Researcher: The target is a DUF3052 domain-containing protein from Pseudomonadota.

Its sequence is: MNEKTVADKMFLRTAKSMLVLNGQVNPNVAAQMPAEIVKEGDGPFDVILMFCMHRKDLEHYFDIAKRKLGEKGSLWIAYLKQTASKATDINRDSINAYAKENGITGVAMISIDGDWSALRLKRIEI

The starting minibinder is: DWLEGLVDFLGEQGVPEEARARMKRILREFEALSPEERRRRYREFRRRIRRIFKENGKSRYFEDFMENVEDVLAQQ

This is the structural model for those sequences.
């Protein structure tokens, strides 16, 4: 067990439920999520992973994620690195700015692979 | 700061607070360097961080952490 999965990098050991949104844009990474906790439905979820290639993906899926994310849950937004061969209209900072306008803020960022990074976000506590 | 957030995430993986504080100081020093100086001093920076992981029995997390640091800095 010397190779790490993306799930290992996300440190999902304590999560009991997870939702994956827009996984078809990166099926290899989506398939690495622990099948025993990946669920569908209304939530709340301990972890939500959403894949965004473009601003329209972010705007479309963010509201779904926000409604379904548990109070102490982690939202992960996976996005393409600026060093990837495909330019997009979103990046780490624009994603975080959008989330903060909507009550959720980035707390960490990880590299998923050569093309993708993921932002870990939490609800802003009042 | 994204680099401090990466270090705080290590707390969830069991890295002690004082080790994390040492890492943050090293990262702040490194982040303040110009891109040319970062390239020149990168090996020393890696060695200092690796030592902290090793001292705390957390060497298994070192390579992923450094990949994340590189990714944060590349996206500045």
């Amino acid at each position: 067990m010397n190779e790490k999965t993306v799930a290992d990098k996300m440190f999902l050991r304590t999560a009991k439920s997870m939702l994956v949104l827009n996984g078809q844009v990166n099926p290899n990474v989506a398939a690495q999520m622990p099948a025993e906790i990946v669920k569908e439905g209304d939530g709340p979820f301990d972890v939500i992973l959403m894949f965004c290639m473009h601003r329209k993906d972010l705007e479309h899926y963010f509201d779904i994620a926000k409604r379904k994310l548990g109070e102490k849950g982690s939202l992960w937004i996976a996005y393409l690195k600026q060093t990837a061969s495909k330019a997009t209209d979103i990046n780490r900072d624009s994603i975080n700015a959008y989330a903060k306008e909507n009550g959720i803020t980035g707390v960490a960022m990880i590299s998923i692979d050569g093309d993708w990074s993921a932002l870990r976000l939490k609800r802003i506590e009042i | 700061d994204w680099l401090e957030g990466l270090v705080d995430f290590l707390g969830e993986q069991g890295v002690p607070e004082e080790a994390r504080a040492r890492m943050k100081r090293i990262l702040r020093e490194f982040e303040a360097l110009s891109p040319e100086e970062r390239r020149r001093r990168y090996r020393e920076f890696r060695r200092r961080i690796r030592r902290i992981f090793k001292e705390n029995g957390k060497s298994r997390y070192f390579e992923d952490f450094m990949e994340n640091v590189e990714d944060v800095l590349a996206q500045q």

Modeller: Every structure and outcome here is predicted, and none rests on measured binding.

Researcher: What happens with W2S and E67S in the binder?

Modeller: They bring a large predicted loss. Binder W2 originally rests against target R92, N96, G106, A108 and L119, while E67 forms a salt bridge with target K9 and a hydrogen bond with S111. The variant has no reliable pose. Serine is probably too small for either job, though the two effects cannot be separated. The starting sequence remains the working design.

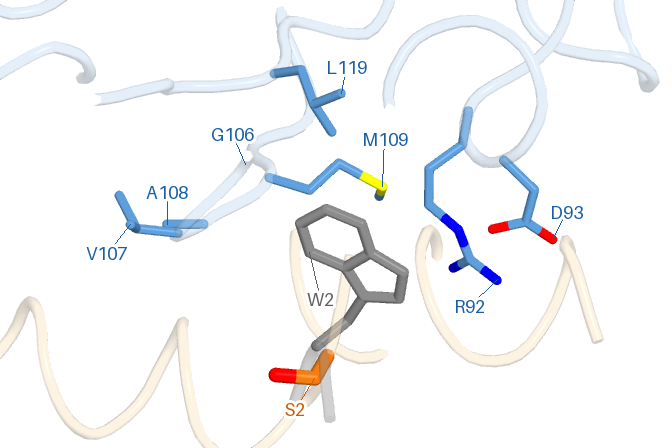
W2S is overlaid on the earlier pose near target R92, G106, A108 and L119, with the old side chain gray, the new one orange and target residues blue. Dashes in these pictures mark polar contacts in a single prediction; the description keeps to bonds found in a majority of the models.

Researcher: How does E67Q with Q75M compare?

Modeller: That is a predicted loss, so neither is kept. Neutral Q67 gives up the salt bridge to target K9 and only grazes S111. Binder Q75 hydrogen bonds to target Y79 and S117, whereas methionine lacks the amide and finds no lasting partner. Binder D71 also loses its bond to S117, suggesting a wider loosening of these polar contacts.

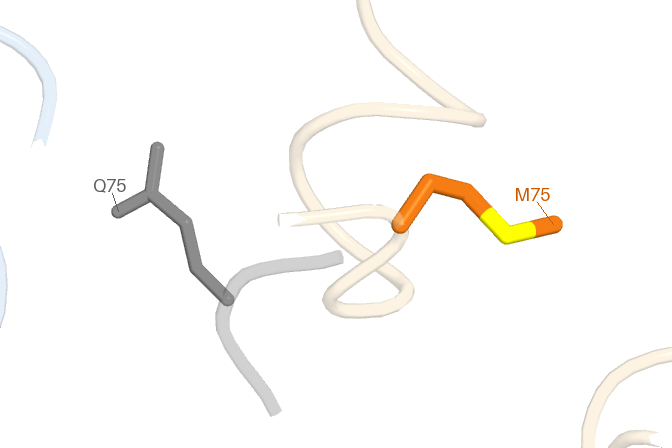
Q75M is shown with the old binder overlaid on the new pose and no target residue near enough to draw.

Researcher: What about W2D and Q75E?

Modeller: The predicted loss is large, and the binder cannot be placed with confidence. Aspartate removes the broad ring lying against target A108 and L119. Glutamate keeps the shape of binder Q75 but cannot donate hydrogen bonds as its amide does, which may matter beside target Y79 and S117.

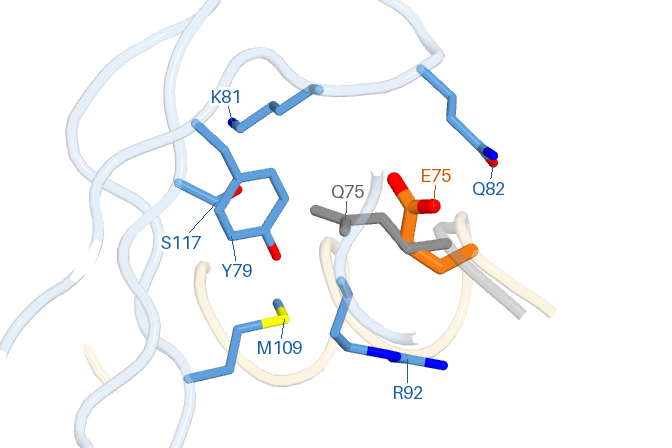
Q75E is overlaid on the earlier pose beside target Y79, R92, M109 and S117.

Researcher: And N68Q together with D71I?

Modeller: This variant shows a large predicted loss. In the working design, N68 hydrogen bonds to the backbone of target S111, and D71 pairs with target K81 and bonds to S117. No dependable pose emerges for the variant. A longer amide may overshoot the backbone, and isoleucine offers neither a charge nor a polar group.

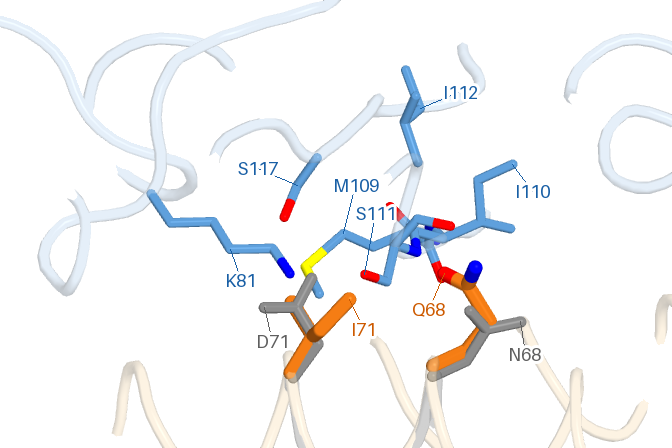
N68Q and D71I are overlaid on the earlier pose near target K81, I110, S111 and S117.

Researcher: What do V72M and Q76V do?

Modeller: Together they give a large predicted loss and leave the pose uncertain. Binder V72 normally sits against target M109 with its backbone bonded to R92, while the terminal Q76 only brushes that arginine. The longer methionine might crowd the site, but neither replacement is isolated.

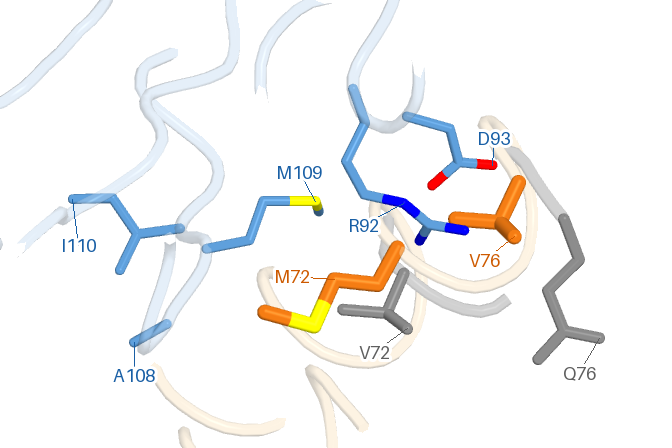
V72M and Q76V are overlaid on the earlier pose near target R92, D93 and M109.

Researcher: What if N68F is the only replacement?

Modeller: A large predicted loss follows, with no trustworthy placement. Binder N68 lies against target I110 while bonding to the S111 backbone. A phenyl ring cannot make that bond and may be too bulky to sit so close to the strand.

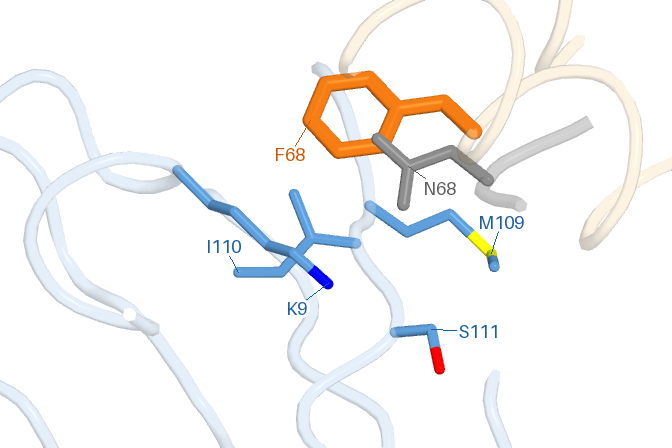
N68F is shown with target K9, M109, I110 and S111.

Researcher: And N68K?

Modeller: It too is a large predicted loss without a settled pose. Lysine can donate hydrogen bonds, but from the tip of a long, charged chain. The backbone of target S111 therefore seems to need a polar group at asparagine's short reach.

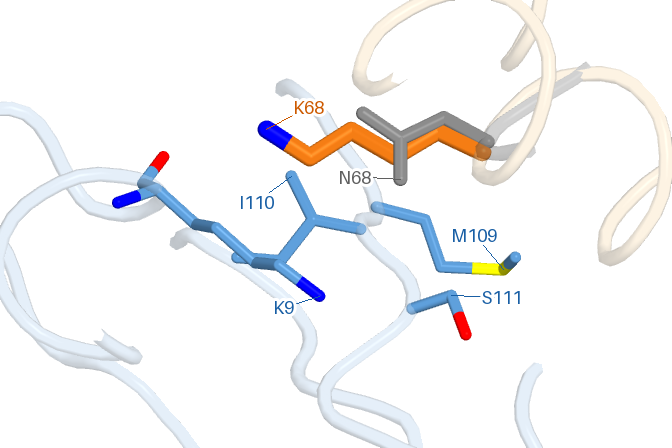
N68K is overlaid on the earlier pose beside target K9, I110 and S111.

Researcher: How do F9L and Q13L fare in the binder's first helix?

Modeller: They give a predicted gain, and both enter the working design. Binder L9 keeps the contacts with target F11 and R120 and trades W76 for A108. L13 touches target F11 as glutamine did, and binder W2 adds target V107. Leucine plausibly fits well around the nonpolar ring of F11, though this variant alone cannot divide the credit.

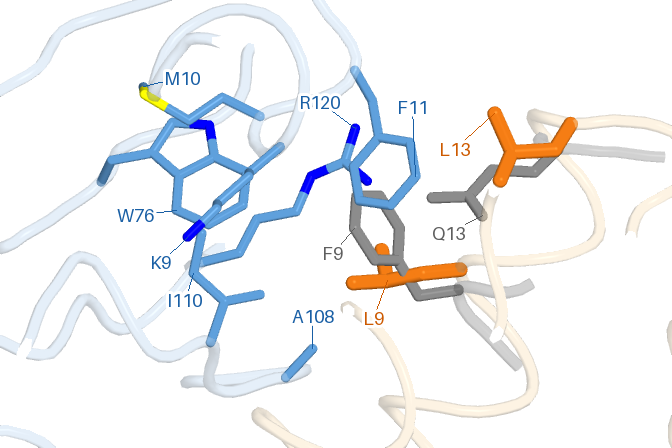
F9L and Q13L are shown with target F11, W76, A108 and R120.

Researcher: From there, what comes of R60Y with D71F?

Modeller: The result is a large predicted loss. Binder Y60 retains the backbone hydrogen bond to target K4, leans on K4 and D8, and bonds to D8. F71 spreads over target K81, M109, I110, S111 and S117 but forfeits the K81 salt bridge and S117 hydrogen bond. Binder V72 also loses its bond to target R92. The added packing apparently cannot make up for those polar interactions.

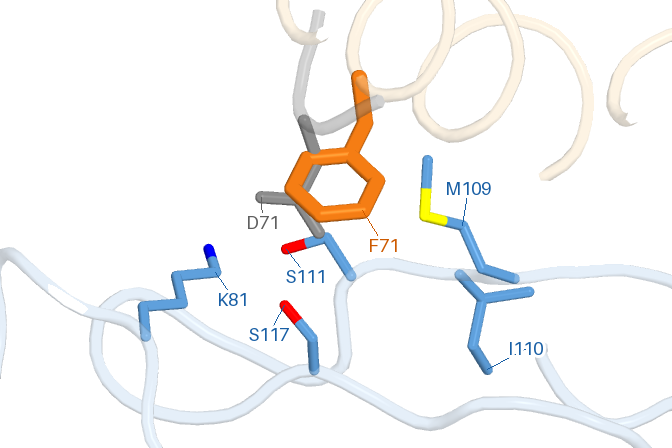
D71F is shown among target K81, M109, I110, S111 and S117.

Researcher: What about V72A with Q75M?

Modeller: That pair produces a large predicted loss. Binder A72 keeps its backbone bond to target R92 but no longer reaches M109. M75 holds none of glutamine's contacts with target Y79, R92, M109 and S117, and binder D71 loses its salt bridge to target K81. This end of the helix probably needs both packing and hydrogen bonds to stay seated.

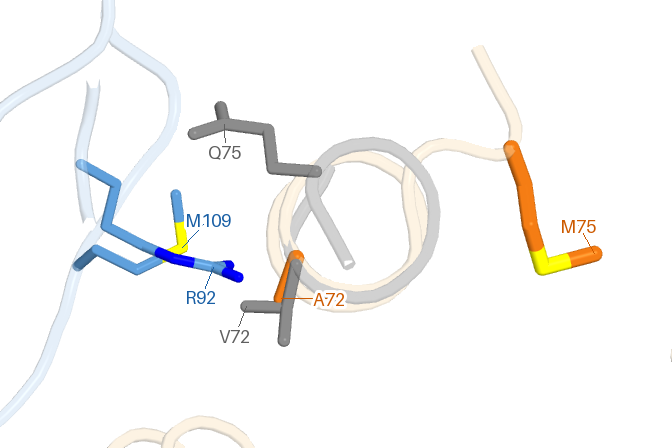
V72A and Q75M appear near target R92 and M109, with the old binder overlaid on the new pose.

Researcher: What does L9F do, with L13 left in place?

Modeller: Restoring phenylalanine causes a large predicted loss. Binder F9 regains target W76 while keeping F11, A108 and R120, but binder Q75 loses its packing against target Y79 and its backbone bond to R92. The larger ring may shift how the whole binder sits. This isolates leucine as the preferred residue at position 9, at least alongside L13.

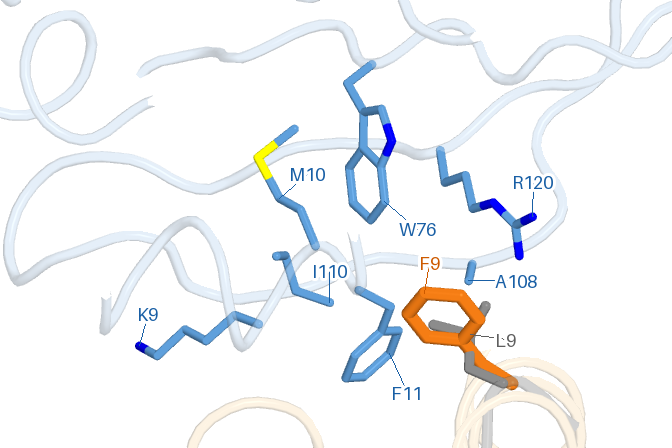
L9F is shown beside target F11, W76, A108 and R120.

Researcher: And E67M with A74G?

Modeller: Here the predicted loss is large, and the pose is unresolved. Methionine cannot reproduce the salt bridge from binder E67 to target K9. Binder A74 has no stable target contact, but glycine tends to destabilize helices, so either replacement could contribute.

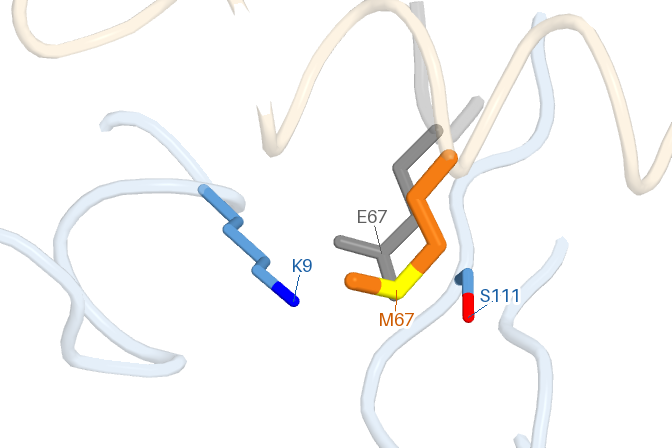
E67M is shown with target K9 and S111.

Researcher: How about E67P with Q75M?

Modeller: They lead to a large predicted loss, with no convincing placement. The variant removes both the charge facing target K9 and the amide facing Y79 and S117. Proline also lacks a backbone NH and may distort the binder's fourth helix.

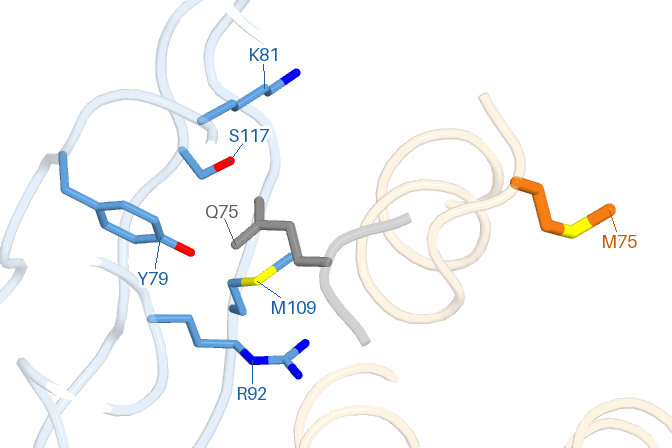
Q75M is overlaid on the earlier pose near target Y79, R92, M109 and S117.

Researcher: What does E63F do?

Modeller: The prediction is essentially unchanged, and the working design keeps E63. Neither glutamate nor phenylalanine makes a persistent target contact there, which probably explains why such different side chains are tolerated.

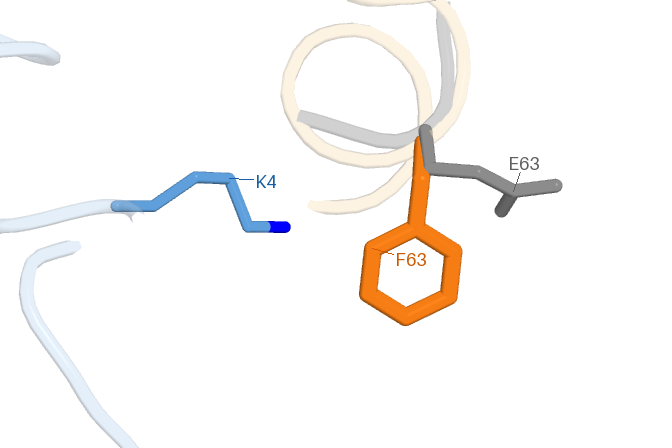
E63F is shown with target K4.

Researcher: What about D71I by itself?

Modeller: It gives a predicted loss. Binder I71 touches only target M109, giving up the K81 salt bridge, the S117 hydrogen bond and the contact with S111. Nearby, binder V72 loses its bond to target R92, and binder Q75 gains one to R92 while losing its bond to Y79. Aspartate seems to help position its neighbours.

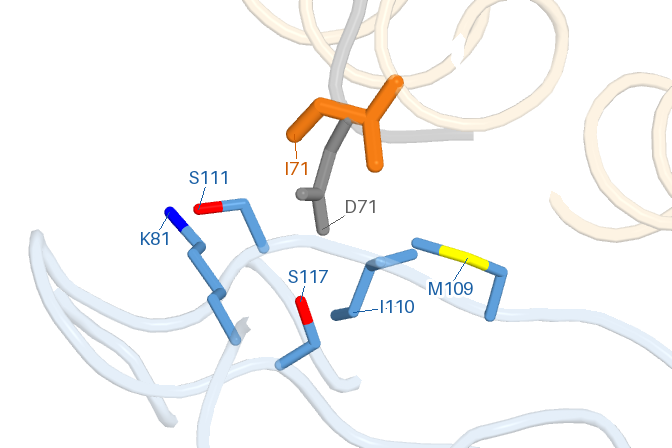
D71I is shown beside target K81, M109, S111 and S117.

Researcher: And D71T?

Modeller: Threonine is also a predicted loss. It stays against target M109 and S111, but its hydroxyl replaces neither the K81 salt bridge nor the S117 hydrogen bond. Binder Q75 loses its own bond to S117 too. Every replacement tried at 71 removes the carboxylate, which suggests that this group matters more than bulk or polarity alone.

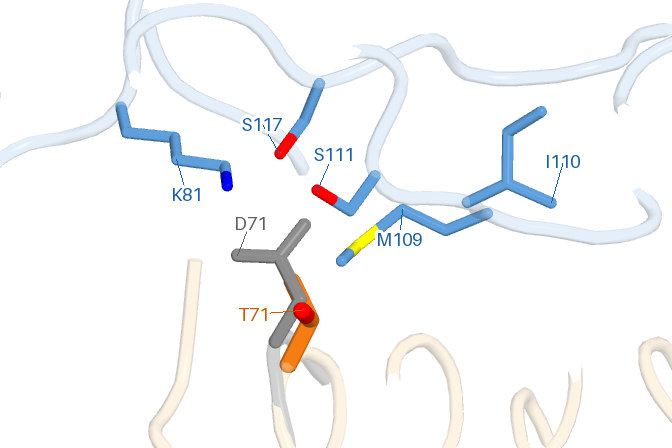
D71T is shown with target K81, M109, S111 and S117.

Researcher: How does D64E with N68M turn out?

Modeller: It comes out as a large predicted loss with no reliable pose. Glutamate preserves the charge that binder D64 presents to target K4, though at a longer reach. Methionine removes the amide that bonds to the target S111 backbone. That fits the other results at 68, although D64E may share the responsibility.

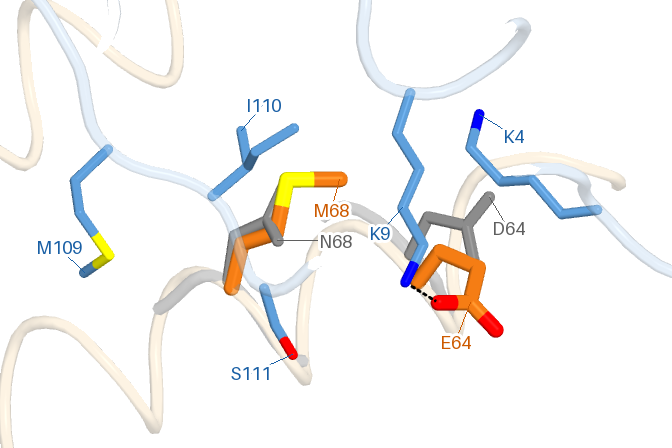
D64E and N68M are shown near target K4, K9, I110 and S111.

Researcher: What happens with L6V?

Modeller: There is a predicted gain, and V6 joins the working design. Binder L6 only skims target A108, M109 and I110, whereas valine settles against M109. Binder Q75 shifts its packing from target M109 to R92, while binder W2 and D64 lose packing against target V107 and K4, respectively. The shorter side chain may let the helix seat better, though these mixed changes do not fully explain the gain.

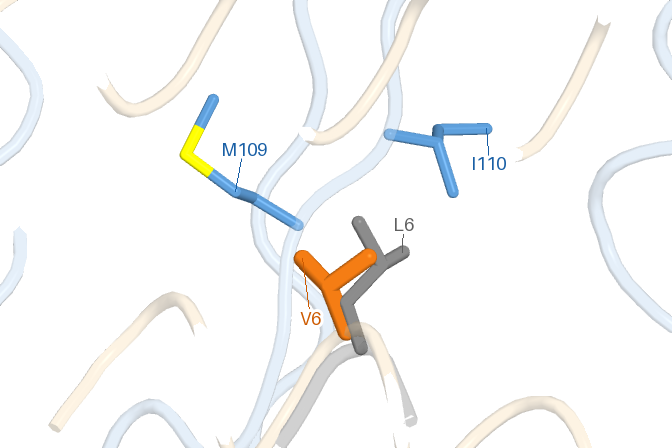
L6V is shown beside target M109 and I110.

Researcher: And Q75K on that background?

Modeller: The predicted loss is large, so Q75 stays. Lysine contacts and hydrogen bonds to target Q82, abandoning Y79, S117 and R92. Glutamine's neutral amide, able both to donate and to accept hydrogen bonds, appears better matched to the hydroxyls of Y79 and S117.

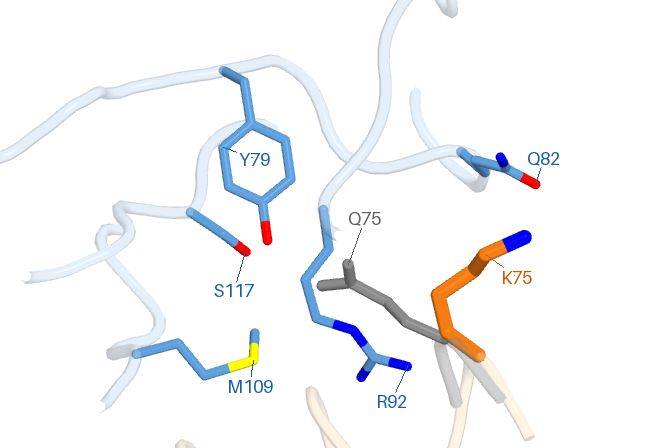
Q75K is shown with target Y79, Q82, R92 and S117.

Researcher: Which design is best overall?

Modeller: The one carrying L6V, F9L and Q13L, which shows a large predicted gain over the start and a confidently modelled interface.

Its sequence is: DWLEGVVDLLGELGVPEEARARMKRILREFEALSPEERRRRYREFRRRIRRIFKENGKSRYFEDFMENVEDVLAQQ

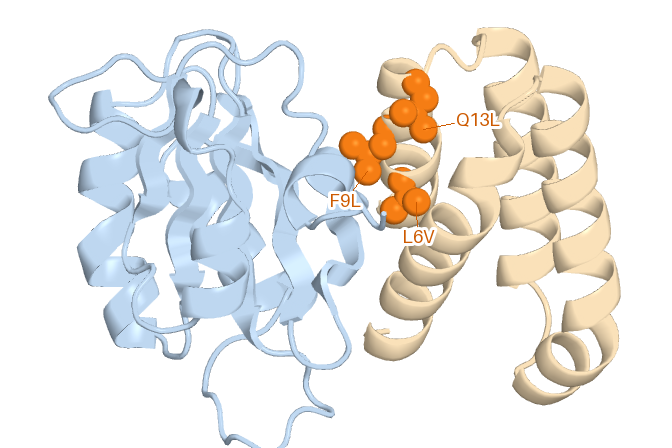
The whole final complex shows the target in pale blue and the binder in pale orange, with the side chains changed by L6V, F9L and Q13L as orange spheres.

Researcher: What does this target want from a binder?

Modeller: The predictions favor a mostly nonpolar face on the binder's first helix. W2 lays a broad ring across target R92, N96, G106, A108 and L119, although it is only replaced alongside other changes. Compact aliphatic residues suit the rest, with V6 against target M109 and L9 and L13 around target F11. Binder E12 adds a salt bridge to target R120.

On the fourth helix, they favor precisely placed polar groups. Binder D64, E67 and D71 pair with target K4, K9 and K81, respectively. The short amide of N68 meets the target S111 backbone, Q75 bonds to target Y79 and S117, and V72 supplies a small nonpolar contact with target M109. Single replacements give the clearest support for N68, D71 and Q75.

The predictions argue against going back to larger residues at 6 and 9, shrinking W2, lengthening 68, removing the acid at 67 or 71, and exchanging the amide at 75 for a charged or nonpolar group. Touching more of the target is no guarantee of a predicted gain, especially when it costs these polar contacts.